Editing an antibody against a HigA family antidote protein

The target was a HigA family addiction module antidote protein from a Nitrospirota bacterium, possibly a single domain of it. Its site was largely helical, with nonpolar and aromatic side chains flanked by charged residues and loops.

Target sequence: MVTIGHLLEHPGVILKEEFMEPLGISQSRLAREIGVSFVRINEIVRRKRGFTPDTAIRVAKYFGNTPQFWLHWQSNYDLQKTLSAHKKEYRRIPSLDHAVGQ

Starting antibody Fv: VH: QVQLVQSGAEVKKPGASVKVSCRASGYTSRAASDSWVRQAPGQGLEWMGWIYAYIPGMDYSQKLQGRVTMTTDTSTNTVYMELRTLQSDDTAVYYCAREDLVKTPGGGPGRMHVWGQGTTVTVSS VL: DVVMTQSPLSLPVTLGQPASISCRSSQSLDDILGFTLLNWFQQGPGQSPRRLIYKASNRASGVPDRFSGSGSGTDFTLKISRVEAEDVGVYYCMQDRYSPPTFGGGTKVEIK

Computed backbone of the complex, before any changes:
């Protein structure tokens, strides 16, 4: 399993700090131009909502990057957070190789 | 005003490995990605692979699959490319390149694409 | 792999005159989102490459407006409206719609 050396920020922080702020794009303008509610953008920026494929496609089209960048960031963030929150539970899951050979 | 500085030239024997570093100086975003491209003497450009600068995620040329590894060190803003089991036809100049989003002087979005100076790797017996 | 074919292979040019380089891909570079994923690079003698054009027609940051890209589908053109001495070098097209990204064979631009 590939290990990230540092905790990732929520992808909404990346959207705000690396895309919107440097380009002077407000939350209301972004929401209007990509055809989603202000609440959706606000919750993403405030780390309350993740990127869905729909949001990733719309945001990537607008900024000219890829939907895969957003979804990849989201999935790594979620994986890291979930592993950290439930590590004892996951450590108890047997491995097939270890369950058979040990 | 990003600059990419690569490690120095290398002379290797067949079967050895080489690890080339590419350090970004100046500010780059966490959304940056890096590509590696090589150029054999007198030849065109060959894409080797790409890697995100900040998160896990990479893809390698199928031709080089199994011999190449790209890694990042976010604490030093450095990307590494390691090519193993070197052969004479791996002799080339190896370039890193970074793509990032920038604000243009007109205030709209633009794309920054910066190349390192290149690293000459010579593979000879 | 997507084959990228450039023409001409060598392009002698006159200072101050326009120049045009052609690139053709073996597959369409238009994606489902409406982007055309074709790039142009310039490599001066003894220098690193630099990107001139991305997404077929967008100039990269710092690229002079005498360079322009056009085309869609499989046929693309790079134009220099008025050639300057610093424009000598090899020009490459590159597609990044399909993995692996692939380069054209290059077009060498020289002053007559």
């Amino acid at each position: 399993m590939v290990t990230i050396g540092h905790l990732l920020e929520h992808p909404g922080v990346i959207l705000k700090e690396e895309f919107m702020e440097p380009l002077g794009i407000s939350q209301s303008r972004l929401a209007r131009e990509i055809g989603v509610s202000f609440v959706r953008i606000n919750e993403i920026v405030r780390r309350k909502r993740g990127f869905t494929p729909d949001t990733a496609i719309r945001v990537a089209k607008y900024f000219g990057n890829t939907p895969q960048f957003w979804l990849h960031w989201q999935s790594n963030y979620d994986l890291q957070k979930t592993l950290s929150a439930h590590k004892k539970e996951y450590r108890r899951i047997p491995s097939l190789d270890h369950a058979v050979g040990q | 005003q990003v600059q990419l500085v690569q490690s120095g030239a290398e002379v290797k024997k067949p079967g050895a490995s080489v690890k080339v570093s590419c350090r970004a100086s100046g500010y780059t975003s966490r959304a940056a990605s890096d590509s590696w491209v090589r150029q054999a003497p007198g030849q065109g450009l060959e894409w080797m692979g790409w890697i995100y600068a900040y998160i896990p995620g990479m893809d390698y040329s199928q031709k080089l699959q199994g011999r190449v590894t790209m890694t990042t060190d976010t604490s030093t803003n450095t990307v590494y490319m390691e090519l193993r089991t070197l052969q004479s036809d791996d002799t080339a100049v190896y370039y890193c390149a970074r793509e990032d989003l920038v604000k243009t002087p007109g205030g709209g979005p633009g794309r920054m694409h910066v190349w390192g100076q290149g690293t000459t790797v010579t593979v000879s017996s | 792999d997507v084959v990228m074919t450039q023409s001409p292979l060598s392009l002698p040019v006159t200072l101050g005159q326009p120049a045009s380089i052609s690139c053709r891909s073996s597959q369409s570079l238009d994606d489902i989102l409406g982007f055309t994923l074709l790039n142009w690079f310039q490599q001066g003698p003894g220098q690193s490459p630099r990107r001139l054009i991305y997404k077929a027609s967008n100039r990269a940051s710092g690229v002079p407006d005498r360079f322009s890209g056009s085309g869609s589908g499989t046929d693309f053109t790079l134009k220099i409206s008025r050639v300057e001495a610093e424009d000598v070098g090899v020009y490459y097209c590159m597609q990044d719609r399909y993995s692996p990204p692939t380069f054209g064979g290059g077009t060498k631009v020289e002053i007559k």

All structures and outcomes here were predicted by computer, and none was tested experimentally. Numbering is sequential along each chain, and residues labelled heavy or light belong to the antibody.

Initially, heavy CDR-H1 lay by target Glu18 and Phe19, CDR-H2 by target His72 and Trp73, CDR-H3 by target Leu23 and Gly64, and the light chain by target Lys61. Each variant was made from and compared with the template, the best design so far.

Variant 1. Heavy Arg111→His replaced a CDR-H3 residue hydrogen-bonded to the backbone of target Gly64. Predicted binding was about unchanged, and the starting design remained the template. Histidine made no steady target contact, suggesting that the bond contributed little.

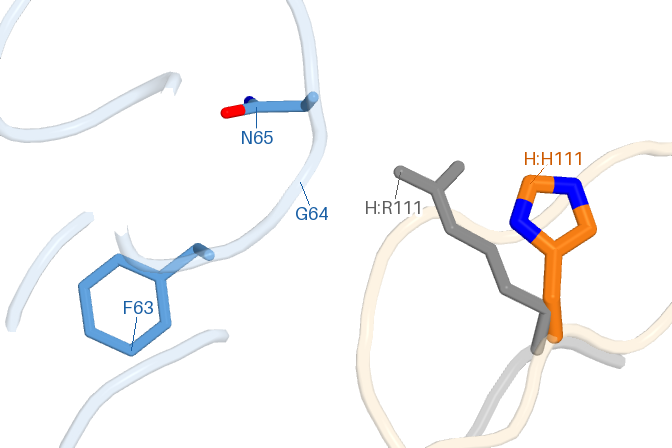
Heavy Arg111→His near target Phe63, Gly64 and Asn65, with the old side chain gray, the new one orange and target residues blue. Here and below, any dashes link polar atoms that lie close in one sampled model; the discussion ignores those that don't recur across predictions.

Variant 2. Heavy Arg30→Ala, Gly57→Tyr and Pro109→Tyr came together. Arg30 had formed salt bridges with target Glu17 and Glu18 and lain against Ile14; Gly57 had grazed target His72, and Pro109 had touched target Leu23. The variant was predicted to bind far worse. Ala30 met target Trp73, Tyr57 rested on His72, and Tyr109 covered target Pro22 and Leu23. Losing the salt bridges may have outweighed this packing, though no edit was isolated.

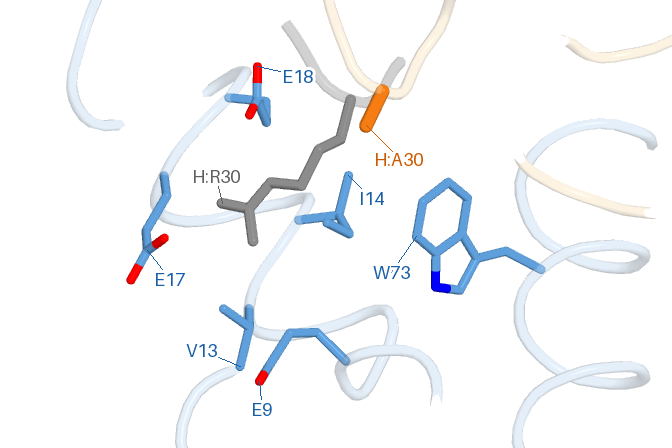
Heavy Arg30→Ala among target Ile14, Glu17, Glu18 and Trp73.

Variant 3. Heavy Ala53→Pro altered a CDR-H2 residue with no steady target contact. It was an equally good predicted binder, more or less, and was not kept. Proline also stayed clear of the target, and the loop apparently tolerated its rigid ring.

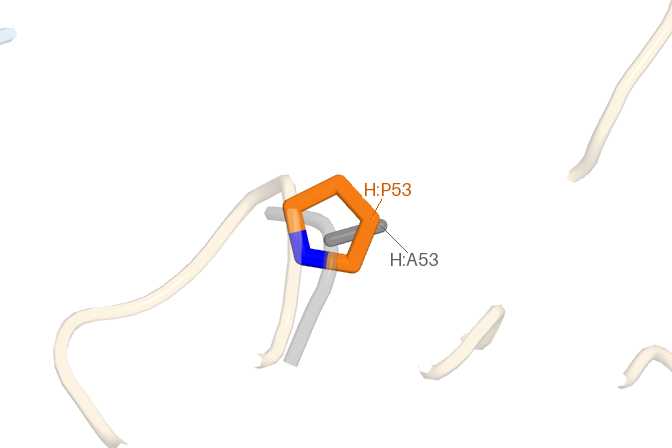
Heavy Ala53→Pro, with no target residue close enough to draw.

Variant 4. Heavy Arg30→Ser alone replaced the partner of target Ile14, Glu17 and Glu18. The result was expected to be a far weaker binder. Serine hydrogen-bonded to Glu18 but formed no salt bridges, while heavy Tyr52 lost target His72 and heavy Tyr54 lost target Leu8 and Trp73. Arginine's reach and charge probably suited the acidic pair and helped seat the neighbouring loop.

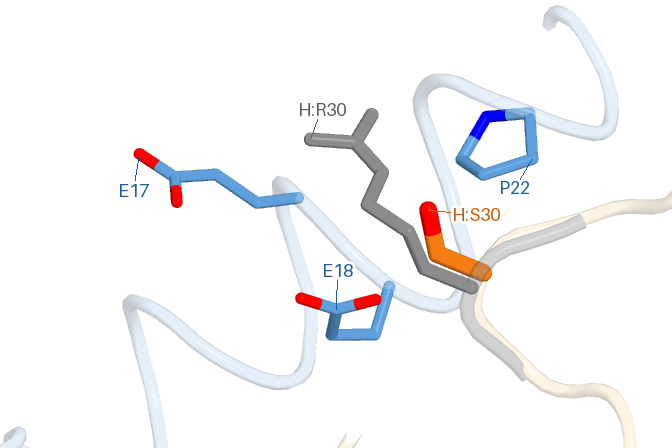
Heavy Arg30→Ser near target Glu17, Glu18 and Pro22, with the old binder overlaid on the new pose.

Variant 5. Heavy Tyr52→Met accompanied light Leu33→Phe and Phe35→Pro. Tyr52 had touched target Phe69 and His72; Leu33 had touched target Pro67 and hydrogen-bonded through backbone to target Lys61; Phe35 had leaned on Lys61. This was a poorer predicted binder. The pose shifted: Met52 met target Phe69 and Trp73, Phe33 kept only the hydrogen bond, and Pro35 lost contact. Reduced light-chain packing was one plausible cause.

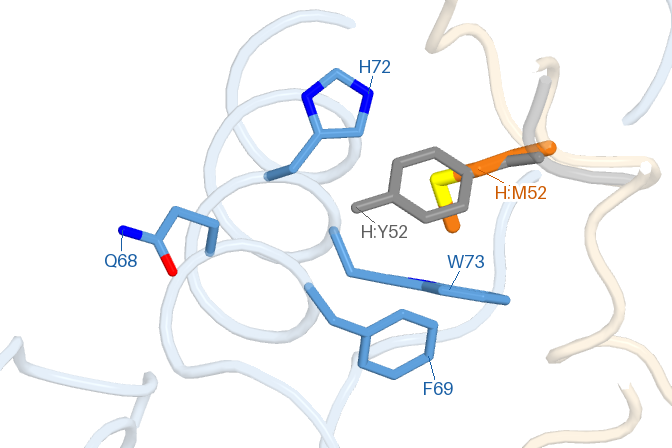
Heavy Tyr52→Met beside target Phe69, His72 and Trp73.

Variant 6. Light Phe35→Pro, by itself, removed the ring lying against target Lys61. The variant was predicted to bind worse. Proline made no steady contact and the pose moved, separating light Leu33 from target Lys61 and Pro67, and light Lys55 from target Gly64. An aromatic ring can rest along lysine's hydrocarbon stem, and this one probably steadied the light chain. This edit could also explain variant 5.

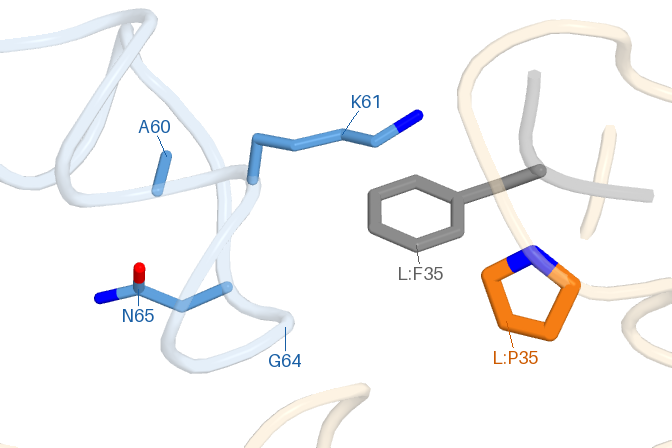
Light Phe35→Pro near target Ala60, Lys61 and Gly64.

Variant 7. Heavy Arg30→Val, Ala31→Val and Gly57→Leu changed the partner of the target glutamates, a residue touching target Phe19 and Phe69, and one skimming target His72. A weaker binder was expected from this combination. Val30 touched target Glu18 without a salt bridge, Val31 added target Glu18 and Trp73, and Leu57 met His72. Heavy Tyr52 and Tyr54 lost the same contacts as in variant 4, pointing tentatively to the missing arginine.

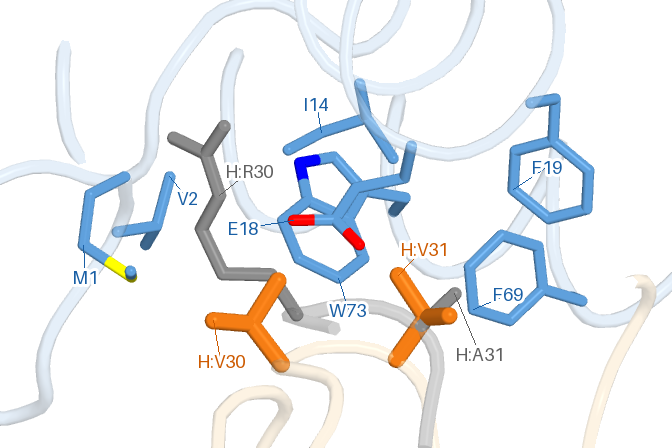
Heavy Arg30→Val and Ala31→Val near target Glu18, Phe19, Phe69 and Trp73.

Variant 8. Heavy Asp100→Ser and Lys103→Pro were combined with light Leu29→Val. Only Lys103 had reached the target, brushing Pro22 and Leu23. The variant was predicted to bind better and became the template, with all three edits. Pro103 nestled against target Phe19, Leu23 and Phe63, while Ser100 and Val29 made no steady contact. Heavy Leu101 exchanged target Phe19 for Phe69 and gained a backbone hydrogen bond to target Asn65. A compact nonpolar ring plausibly suited this greasy patch better than lysine, although the other edits may have contributed.

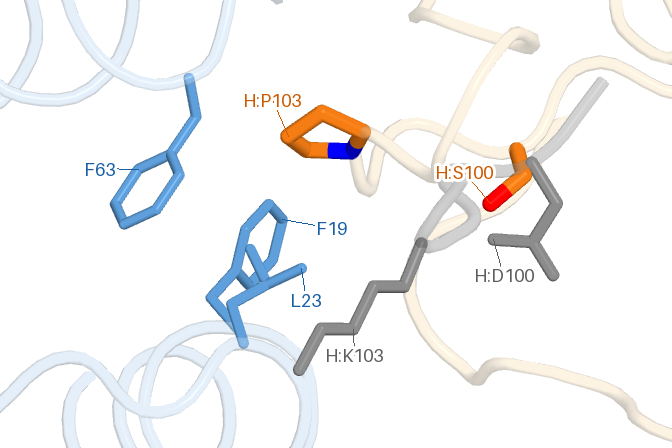
Heavy Lys103→Pro and Asp100→Ser with target Phe19, Leu23 and Phe63, the old binder overlaid on the new pose.

Variant 9. Heavy Arg30→Gln, Tyr52→Lys and Val102→Ala replaced residues touching, respectively, target Ile14, Glu17 and Glu18; Phe69 and His72; and Glu18 and Phe19. They gave a poorer predicted binder. Gln30 met target Trp73 and made a backbone hydrogen bond to Glu18, Lys52 lost contact, and Ala102 kept only Phe19. Lost charge pairing and lost packing could both have mattered.

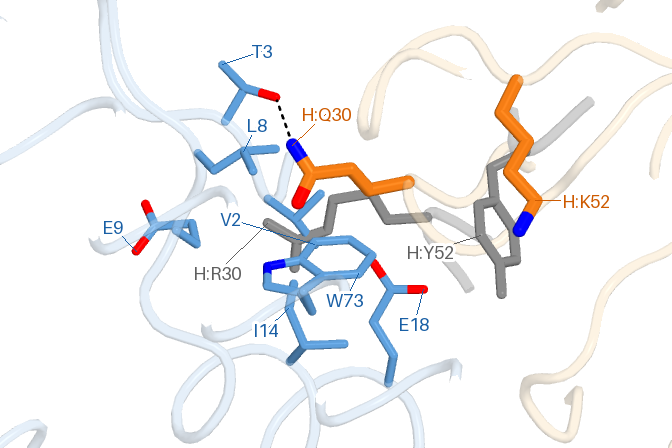
Heavy Arg30→Gln and Tyr52→Lys near target Ile14, Glu18 and Trp73.

Variant 10. Heavy Pro103→Asp joined light Gly34→Ser and Phe35→Trp. Pro103 had occupied the target's Phe19, Leu23 and Phe63 patch, Gly34 had grazed target Lys61, and Phe35 had touched target Lys61 and Gly64. This variant was predicted to bind worse. Asp103 and Ser34 made no steady contact, Trp35 lay against target Ala60 and Lys61, and heavy Leu101 lost its bond to target Asn65. A carboxylate facing a nonpolar patch was a likely, but unisolated, cause.

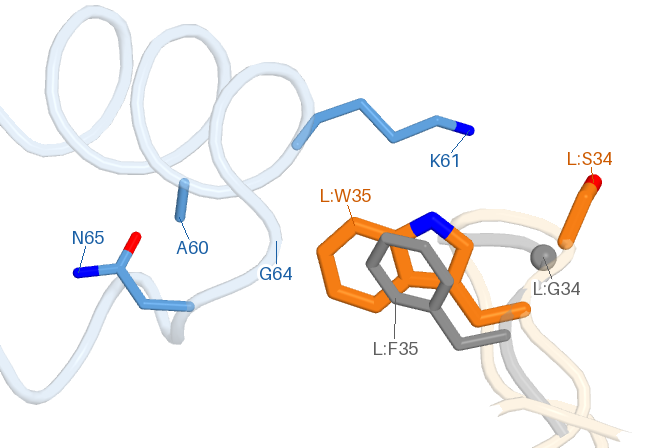
Light Phe35→Trp and Gly34→Ser beside target Ala60, Lys61 and Gly64.

Variant 11. Heavy Pro103→Leu and Pro109→Tyr came with light Gly34→Thr. Pro103 had sat on that same patch, Pro109 by now touched target Gly64, and Gly34 had skimmed target Lys61. The design was expected to be a far weaker binder. Leu103 retained only target Leu23, while Tyr109 took over the patch and hydrogen-bonded to the backbone of target Glu18; Thr34 still only brushed Lys61. Heavy Leu101 lost target Asn65 and Phe69, suggesting that the prolines had helped shape CDR-H3.

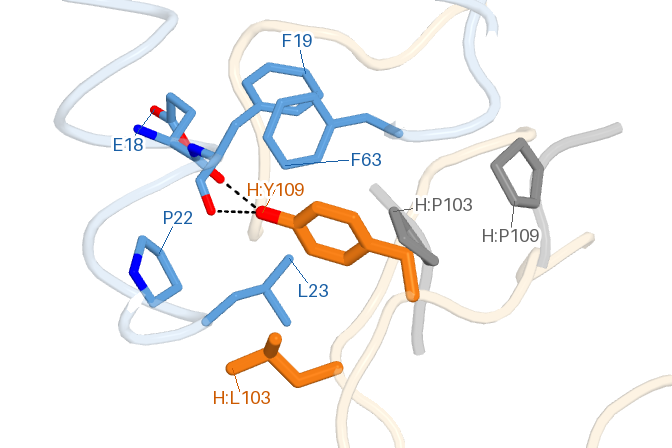
Heavy Pro109→Tyr and Pro103→Leu near target Glu18, Phe19, Leu23 and Phe63, with the old binder overlaid on the new pose.

Variant 12. Heavy Ser29→Ala, Arg30→Asn and Leu101→Ser altered a hydrogen-bond partner of target Glu18, the salt-bridging arginine, and a residue contacting target Asn65 and Phe69. This proved a far poorer predicted binder. The pose shifted, and all three new residues made only glancing contacts. Removing polar and nonpolar anchors together probably unseated the antibody.

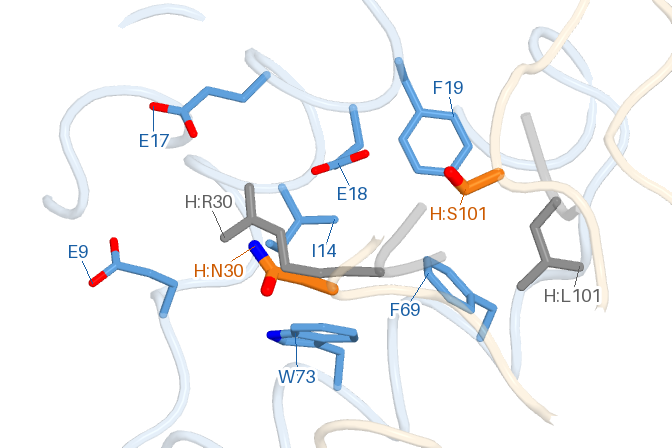
Heavy Arg30→Asn and Leu101→Ser near target Glu17, Glu18, Phe69 and Trp73.

Variant 13. Heavy Arg30→Lys, Tyr54→Ile and Pro109→Ser were combined. Arg30 had paired with the target glutamates, Tyr54 had contacted target His6, Leu8 and Trp73, and Pro109 had touched target Gly64. The variant was predicted to bind far worse. Lys30 touched target Ile14 and Glu18 without salt bridges, Ile54 kept only Trp73, and Ser109 lost contact. Positive charge alone seemed insufficient to replace arginine's forked tip, though the other edits clouded that inference.

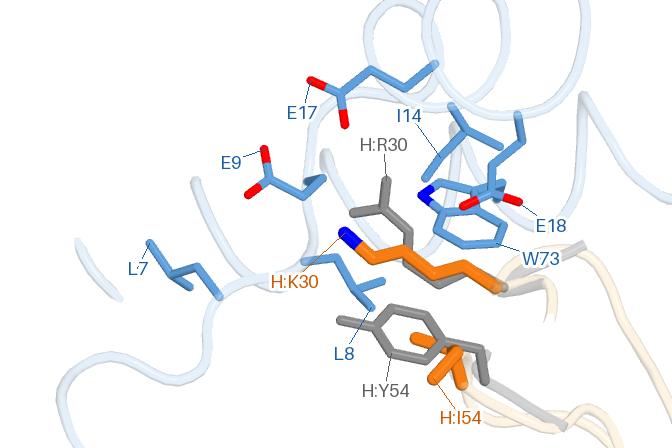
Heavy Arg30→Lys and Tyr54→Ile near target Leu8, Glu17, Glu18 and Trp73.

Variant 14. Heavy Gly57→Ala added a methyl group where the template had no steady target contact. It was expected to be a stronger binder and became the template. Alanine rested against target His72, although light Leu33 lost target Pro67. The methyl probably added packing and may have stiffened CDR-H2. Tyrosine and leucine had also reached His72, but only alongside Arg30 edits, so larger residues were not ruled out.

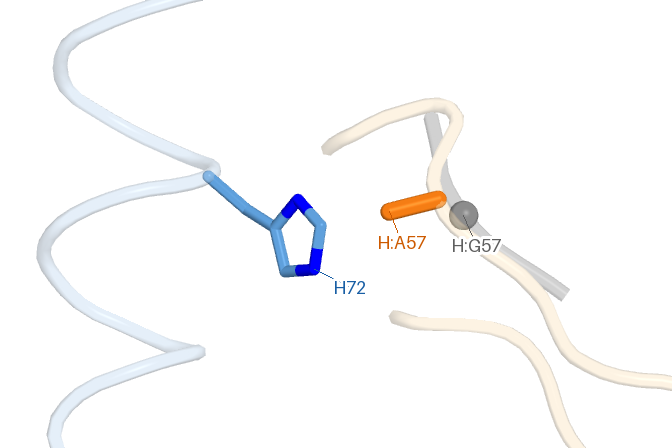
Heavy Gly57→Ala beside target His72.

Variant 15. Heavy Arg111→Phe and His113→Leu accompanied light Pro101→Tyr. Arg111 had only brushed target Gly64 and Asn65, and the others had no steady contact. This was a better predicted binder, and all three edits were kept. Phe111 lay against Gly64, while Leu113 and Tyr101 stayed off the target. Heavy Ile55 traded target Leu8 for Phe69 and Asn76, and light Leu33 regained target Pro67. Glycine leaves backbone exposed for a flat ring to cover, which may have helped, but indirect effects of the other edits were also possible.

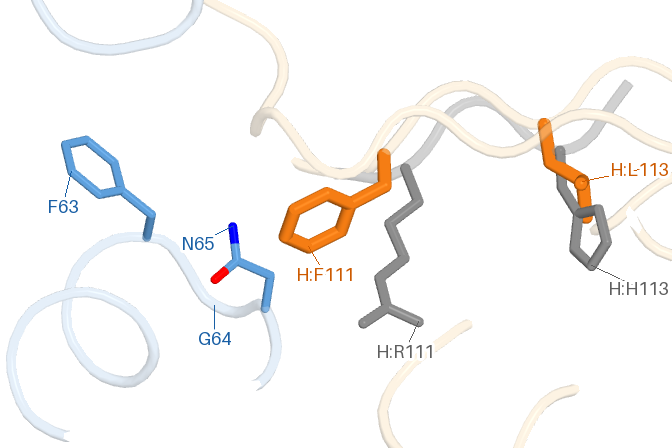
Heavy Arg111→Phe and His113→Leu with target Phe63, Gly64 and Asn65.

Variant 15 was the best design overall, predicted to bind far better than the start, with a confidently modelled interface. It carried heavy Gly57→Ala, Asp100→Ser, Lys103→Pro, Arg111→Phe and His113→Leu, plus light Leu29→Val and Pro101→Tyr.

Final sequence: VH: QVQLVQSGAEVKKPGASVKVSCRASGYTSRAASDSWVRQAPGQGLEWMGWIYAYIPAMDYSQKLQGRVTMTTDTSTNTVYMELRTLQSDDTAVYYCARESLVPTPGGGPGFMLVWGQGTTVTVSS VL: DVVMTQSPLSLPVTLGQPASISCRSSQSVDDILGFTLLNWFQQGPGQSPRRLIYKASNRASGVPDRFSGSGSGTDFTLKISRVEAEDVGVYYCMQDRYSPYTFGGGTKVEIK

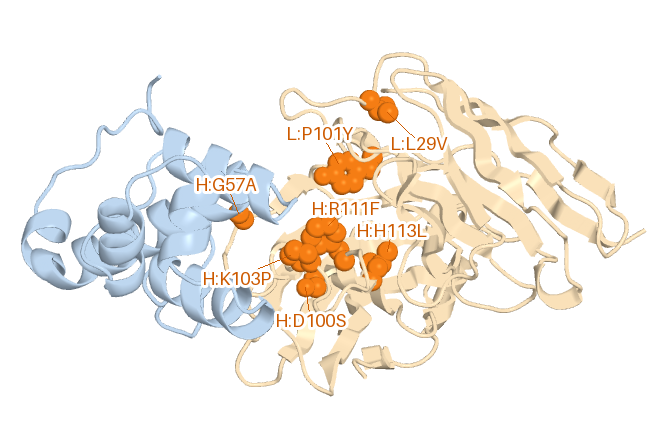
The final complex, with the target pale blue, the binder pale orange and side chains that differ from the start as orange spheres.

Against this target, the predictions favored arginine at heavy 30 for target Glu17 and Glu18, an aromatic ring at light 35 for target Lys61, and alanine over glycine at heavy 57 for target His72. Single edits supported each preference. Combined edits suggested proline at heavy 103 for target Phe19, Leu23 and Phe63, and phenylalanine at heavy 111 over target Gly64. The best models also kept aromatic or nonpolar residues at heavy 52, 54, 55 and 101 around target Phe69, His72 and Trp73.

The predictions argued against replacing heavy Arg30 or putting proline at light 35 and, less certainly, against charge at heavy 103 or disturbing the prolines at heavy 103 and 109. They favored added nonpolar packing that left the salt bridges and loop placement intact.